User: The target is an OmpR/PhoB-type domain-containing protein from Streptococcus: MDLGDLVIYHVTHEVHIGDRSLELTVKSFELLWILASNPERAFSKTELYEKVWQEEYVDDSNTLNVHIYALRQELTKYTNSNTPAIKTVWGLGYKMERPRD

The starting design is an 81-residue minibinder: SNEEEEEVINKVLELVAARGEKAIEEFIEKHPKVLKDDDEIDEFQDKMYDKAKEKAKGKSVDDAKDIVEEAIEEAIEEALQ

Predicted starting complex, target first:
Amino acid sequence: MDLGDLVIYHVTHEVHIGDRSLELTVKSFELLWILASNPERAFSKTELYEKVWQEEYVDDSNTLNVHIYALRQELTKYTNSNTPAIKTVWGLGYKMERPRD
Amino acid sequence: SNEEEEEVINKVLELVAARGEKAIEEFIEKHPKVLKDDDEIDEFQDKMYDKAKEKAKGKSVDDAKDIVEEAIEEAIEEALQ
Repeated sequence: MDLGDLVIYHVTHEVHIGDRSLELTVKSFELLWILASNPERAFSKTELYEKVWQEEYVDDSNTLNVHIYALRQELTKYTNSNTPAIKTVWGLGYKMERPRD
Repeated sequence: SNEEEEEVINKVLELVAARGEKAIEEFIEKHPKVLKDDDEIDEFQDKMYDKAKEKAKGKSVDDAKDIVEEAIEEAIEEALQ
């Protein structure tokens, strides 16, 4: 799957931005896959957590937020204008914006 | 060591994830016109994480709460300038 310079191979859990490979935890990879597969779609924290952790979301889970921060850092580490961005939708959750093109 | 530094950073990030979100909610309620859109809120939140992560260098897990509080206070001061 491709989204700008971001390329994700779900079967092998490989992620590239251009020629560079990203090192992601299993949970961060699955979050990225869900967001990148549905660009511009706002996901609630409950929705993302339950899809990835396969258990009921409890309101005080800071685990999701930390994984999202880590993903943002990896996406911006080697970024250019063709790398998608994860945005917070305050009061709801997160979405992935399409790269500017 | 990398293992000790990683432990401190992970603890700090967990605390920022909890304390920072609450601080942003309180900030928006108290100063409803300072952060104008979702992009500015994201920048404010990311600044809290970045400051805390930088301050965690060379520190211990026992310092994590103080580090996070200081990082949040600095981010708030910068946003109000």

How does it sit?

Reply: All structures and outcomes here are computed predictions of the interface, not measurements. In the binder's first helix, Leu13 rests on target Tyr69, Glu14 and Ala17 meet target Asn62, and Glu21 pairs with target Lys45. In its second, Asp39 pairs with target Lys87, Asp42 and Asp46 pair with target Arg72, and Tyr49 and Asp50 meet target Tyr69. Binder Asp42 also hydrogen-bonds to target Thr88, while binder Glu21, Ile24 and Ile41 surround target Trp90.

User: How would you characterise the impact of I41M on the bound state?

Reply: It is predicted to be stabilised, making this mutant the running best. Like isoleucine, Met41 in the second helix lies against target Trp90. Binder Glu21 leaves that ring, but Asp38 now touches it and Asp42 hydrogen-bonds to it. An unbranched side chain may let these neighbours settle closer.

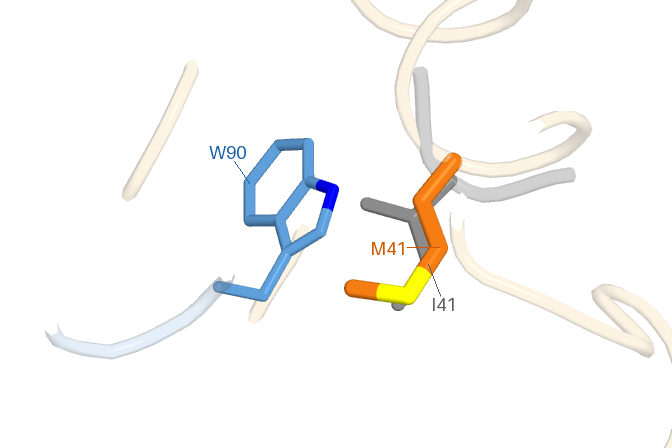
I41M beside target Trp90, with the old side chain gray, the new one orange and the target blue. Here and below, any dashes link polar atoms that lie close in one sampled model; only those that persist from model to model count as bonds in the text.

User: True or false: I24T weakens binding.

Reply: False; predicted binding barely shifts, so Ile24 stays. The smaller threonine still reaches target Trp90 from the first helix, though binder Asp38 loses that contact.

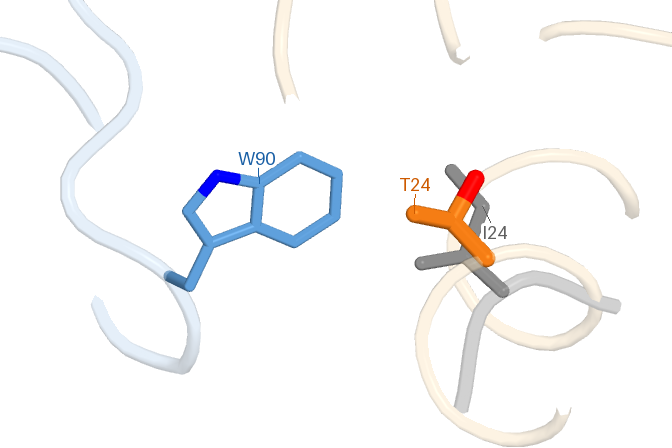
I24T beside target Trp90.

User: Is K33N a downgrade from the running best?

Reply: No, it is modelled as a lateral move and is not kept. Neither side chain at this loop position steadily contacts the target.

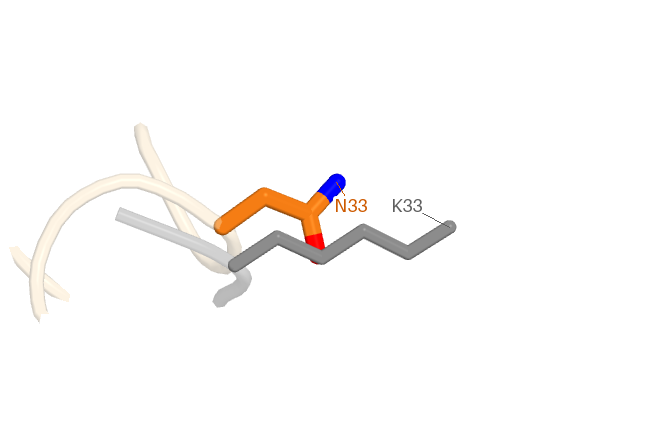
K33N, with no target residue close enough to draw.

User: How would A17Q, I24Y and D38Y together change engagement with the target?

Reply: They greatly weaken predicted engagement and are dropped. Binder Ala17 lay against target Asn62, and binder Ile24 and Asp38 flanked target Trp90. Now the binder cannot be placed reliably. The added bulk may crowd the interface, but no single change can be blamed.

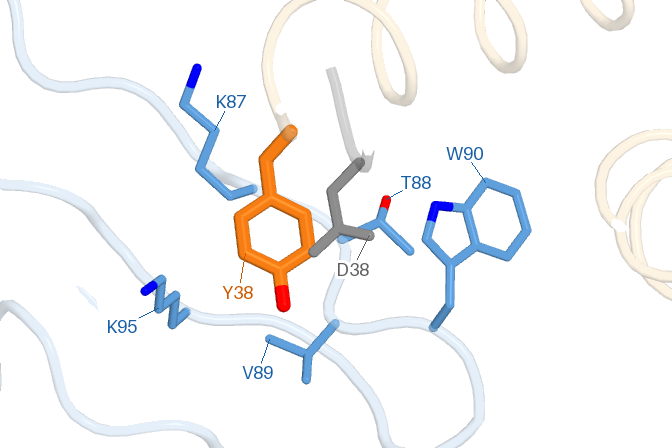
D38Y near target Lys87, Thr88 and Trp90.

User: What do E14G and M41I do to the bound state?

Reply: They are predicted to destabilise it, so neither stays. In the first helix, Glu14 rested on target Asn62, which glycine hardly reaches. Ile41 still meets target Trp90, but binder Asp38, Asp42 and Gln45 lose their contacts with it. Glycine may also loosen the helix.

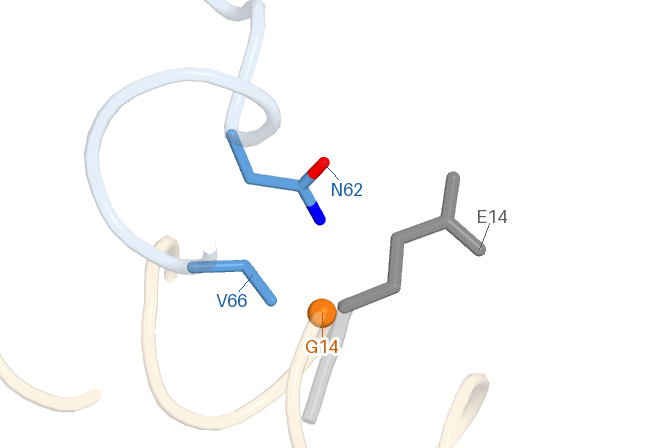
E14G near target Asn62 and Val66.

User: True or false: I24M makes a weaker binder.

Reply: False; computed binding is about the same, and Ile24 remains. Methionine touches target Trp90 as isoleucine and threonine do, suggesting some tolerance here.

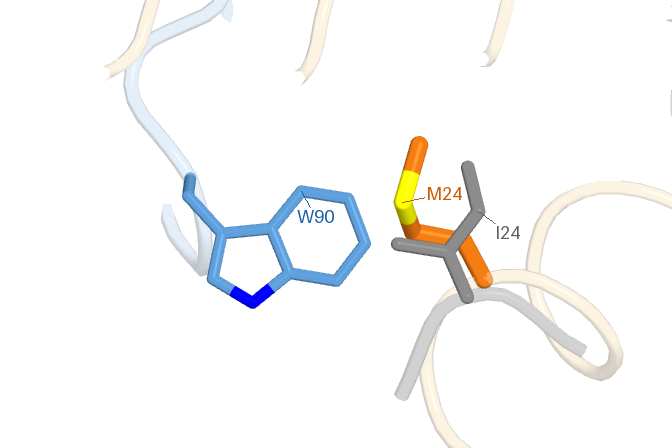
I24M beside target Trp90.

User: Should the mutant with D38E and Q45K be considered a downgrade?

Reply: Yes, a predicted downgrade, and it is set aside. In the second helix, Glu38 keeps aspartate's contact with target Trp90. Binder Lys45 gives up glutamine's contact with that ring and hydrogen-bonds to target Thr88, but brings a positive charge near target Arg72. Repulsion may contribute, as may the lost hydrogen bond from binder Asp42 to target Trp90.

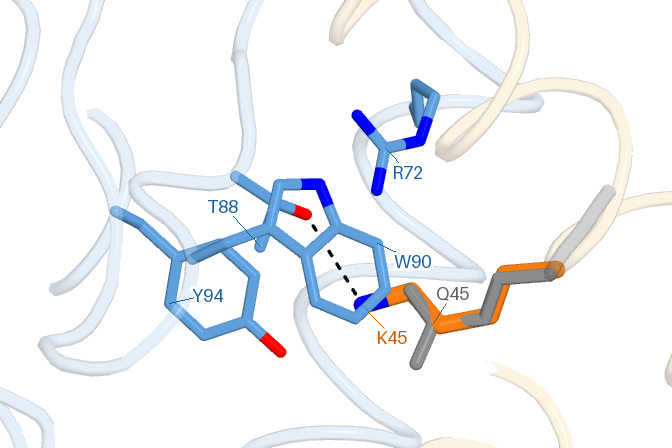
Q45K near target Arg72, Thr88 and Trp90.

User: How would D38H change engagement?

Reply: It leaves modelled engagement essentially unchanged, so Asp38 stays. Histidine preserves the contact with target Trp90, so the negative charge seems dispensable.

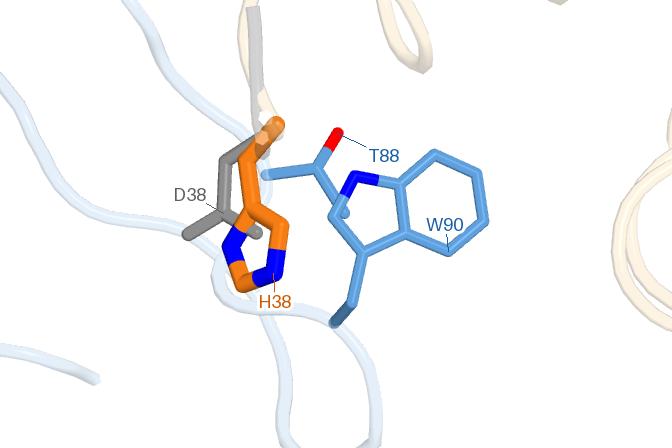
D38H near target Thr88 and Trp90.

User: What is the impact of A17Y on the bound state?

Reply: It is predicted to be greatly destabilised, and Ala17 is retained. Alanine sat against target Asn62, whereas tyrosine leaves no dependable binding arrangement. The first helix probably runs too close to the target here to fit a large side chain.

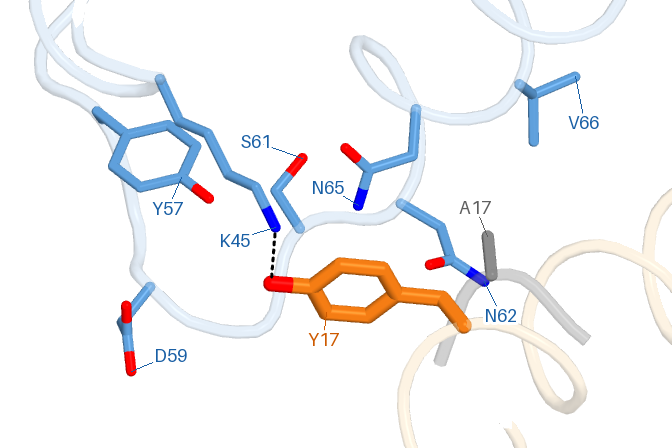
A17Y near target Asn62, Asn65 and Val66.

User: True or false: E14Q, M41I and D46E together weaken binding.

Reply: True, predicted binding is weaker, and none is kept. Gln14 only grazes target Asn62, where glutamate rested. Ile41 touches target Trp90, but binder Asp38 and Asp42 again lose their contacts with it. Glu46 keeps the salt bridge to target Arg72 and also reaches target Tyr69, so the other two changes are likelier causes.

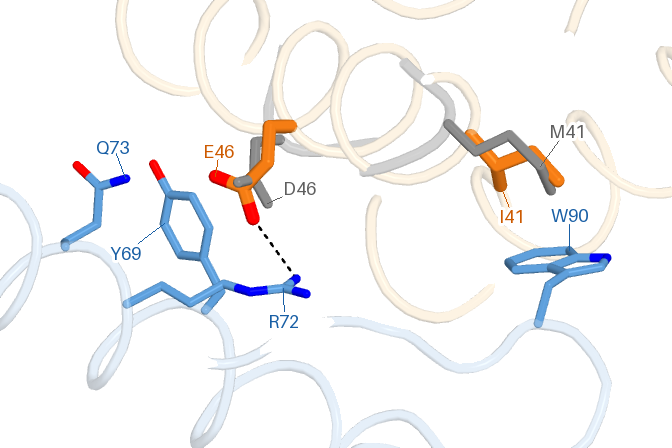
D46E and M41I near target Tyr69, Arg72 and Trp90.

User: Does D50V count as a downgrade?

Reply: Yes, it is computed to be one, so Asp50 stays in the second helix. Valine cannot replace aspartate's hydrogen bond to target Tyr69 and scarcely meets the ring, which binder Leu13 also leaves. A polar partner seems useful here.

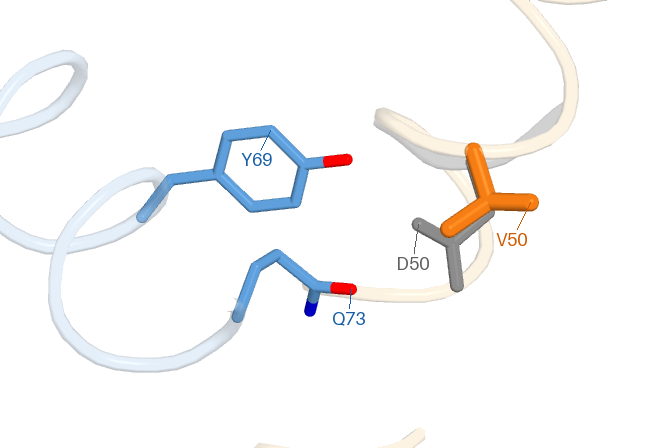
D50V near target Tyr69 and Gln73.

User: How would E14N with E21R affect engagement?

Reply: The pair weakens predicted engagement and is discarded. The shorter Asn14 makes only glancing contact with target Asn62. Arg21 replaces a salt bridge to target Lys45 with two neighbouring positive charges, which probably repel.

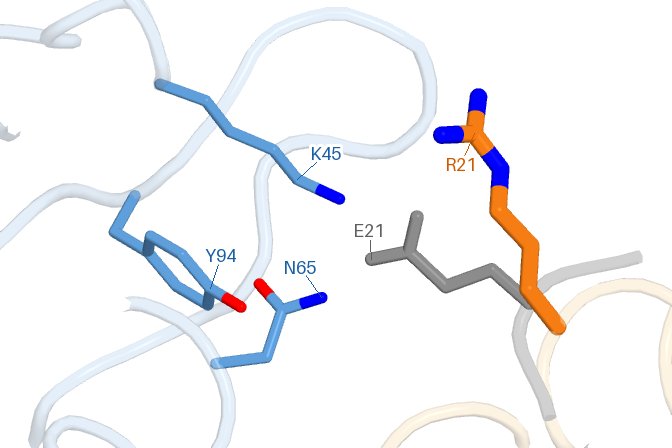
E21R near target Lys45, Asn65 and Tyr94.

User: How would you characterise the bound state with E14H and M41K?

Reply: It is predicted to be stabilised, and both changes enter the running best. His14 keeps glutamate's contact with target Asn62 and adds target Val66, plausibly because its ring offers a broader surface. Lys41 lies against target Trp90 as methionine did, and is likewise long and unbranched. The new contact points to histidine, but neither change is tested alone.

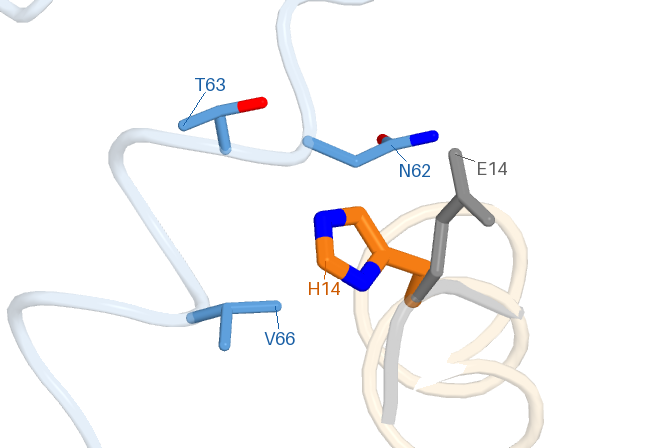
E14H near target Asn62, Thr63 and Val66.

User: True or false: L13D, A17Q and K41F make a weaker binder.

Reply: True, it is expected to be far weaker, and all three are dropped. Binder Leu13 covered target Val66 and Tyr69, binder Ala17 met target Asn62, and binder Lys41 met target Trp90. The mutant finds no trustworthy placement. A charge facing that hydrophobic patch could be costly, and position 17 is enlarged again, though the causes cannot be separated.

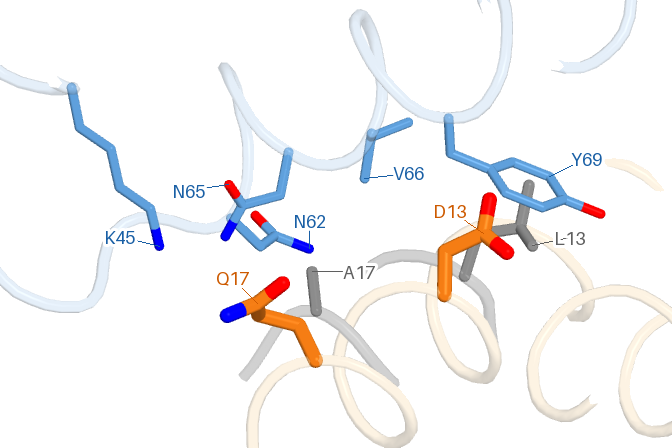
A17Q and L13D near target Asn62, Val66 and Tyr69.

User: Is D38N with K41I a step down from the running best?

Reply: Yes, a predicted step down, so neither is adopted. Asn38 only brushes target Trp90, where aspartate rested. Ile41 still touches the ring, but binder Asp42 lacks its hydrogen bond to it, as in every design with isoleucine here.

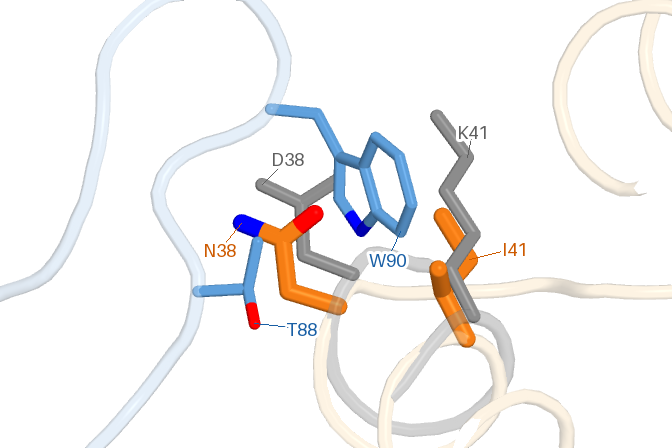
D38N and K41I near target Thr88 and Trp90.

User: What would L13V and E21Q do to engagement?

Reply: They weaken modelled engagement and are not kept. The shorter Val13 holds target Tyr69 but loses target Val66. Gln21 trades the salt bridge for hydrogen bonds to target Lys45 and Tyr94, and touches target Trp90. Binder Ala17 gains contacts with target Asn65 and Val66, while binder Asp50 loses its hydrogen bond to target Tyr69. The gains apparently fail to cover the losses.

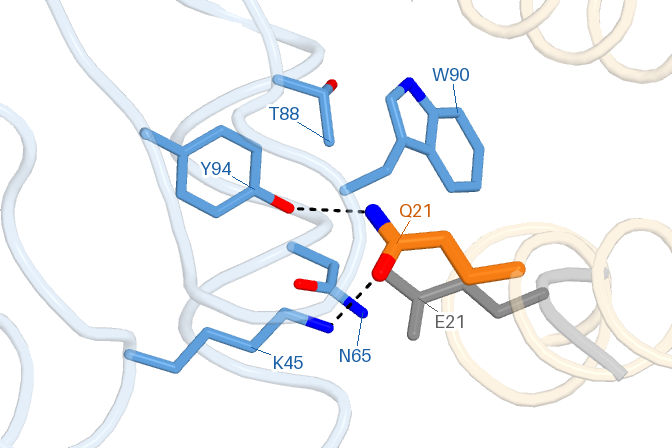
E21Q near target Lys45, Trp90 and Tyr94.

User: How do I24T, Q45Y and D46Y affect the bound state?

Reply: They are predicted to stabilise it greatly, and this mutant becomes the running best. Thr24 and Tyr45 maintain their predecessors' contacts with target Trp90. Tyr46 gives up the salt bridge to target Arg72, instead lying against target Arg72 and Tyr69 and hydrogen-bonding to target Thr88. Binder Ala17 and Glu21 gain hydrogen bonds to target Asn65, and binder Lys53 reaches target Tyr69. Since I24T alone made little difference earlier, the tyrosines probably drive the gain by filling out the interface, though their shares are unknown.

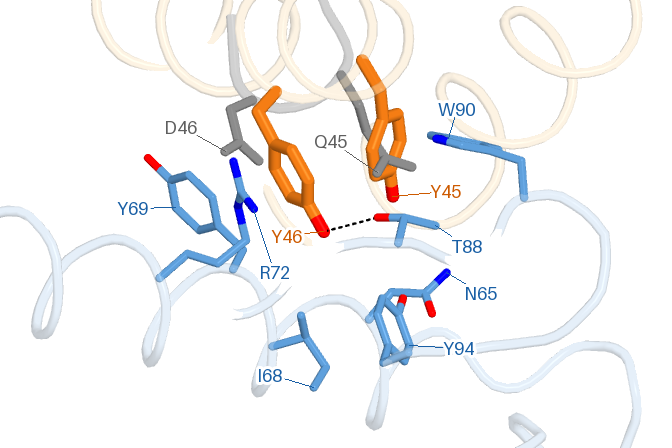
D46Y and Q45Y near target Tyr69, Arg72, Thr88 and Trp90.

User: Which design is best overall?

Reply: That mutant, which carries E14H, I24T, I41K, Q45Y and D46Y and is predicted to bind far better than the start, with a confidently modelled interface: SNEEEEEVINKVLHLVAARGEKATEEFIEKHPKVLKDDDEKDEFYYKMYDKAKEKAKGKSVDDAKDIVEEAIEEAIEEALQ

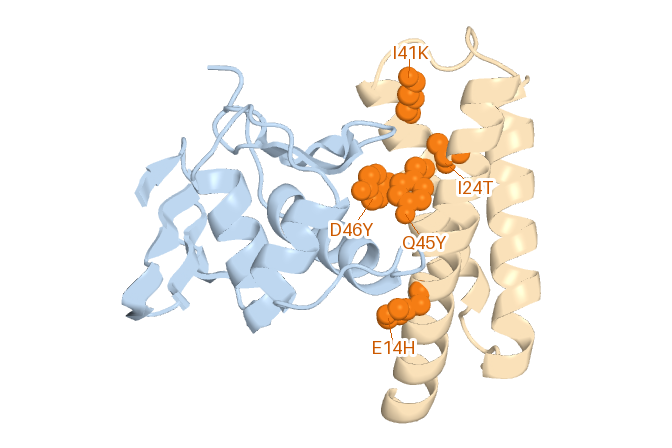
The final complex, with the target pale blue, the binder pale orange and the changed side chains as orange spheres.

User: What does this target want from a binder?

Reply: The predictions favor enclosing target Trp90 and Tyr69. On the binder's second helix, that means unbranched methionine or lysine at 41, tyrosines together at 45 and 46, and Tyr49 beside a hydrogen-bonding Asp50. Binder Asp39 and Asp42, never varied, pair with target Lys87 and Arg72. On the first helix, they favor hydrophobic Leu13 and the ring of His14 near target Val66 and Tyr69, a small Ala17, and acidic Glu21 opposite target Lys45. Binder positions 24, 33 and 38 tolerate some variation.

They disfavor bulk at 17, isoleucine at 41 and valine at 50. On the less direct evidence of combined changes, they also disfavor positive charges at binder positions 21 and 45, a shorter or charged side chain at 13, and glycine or an amide at 14.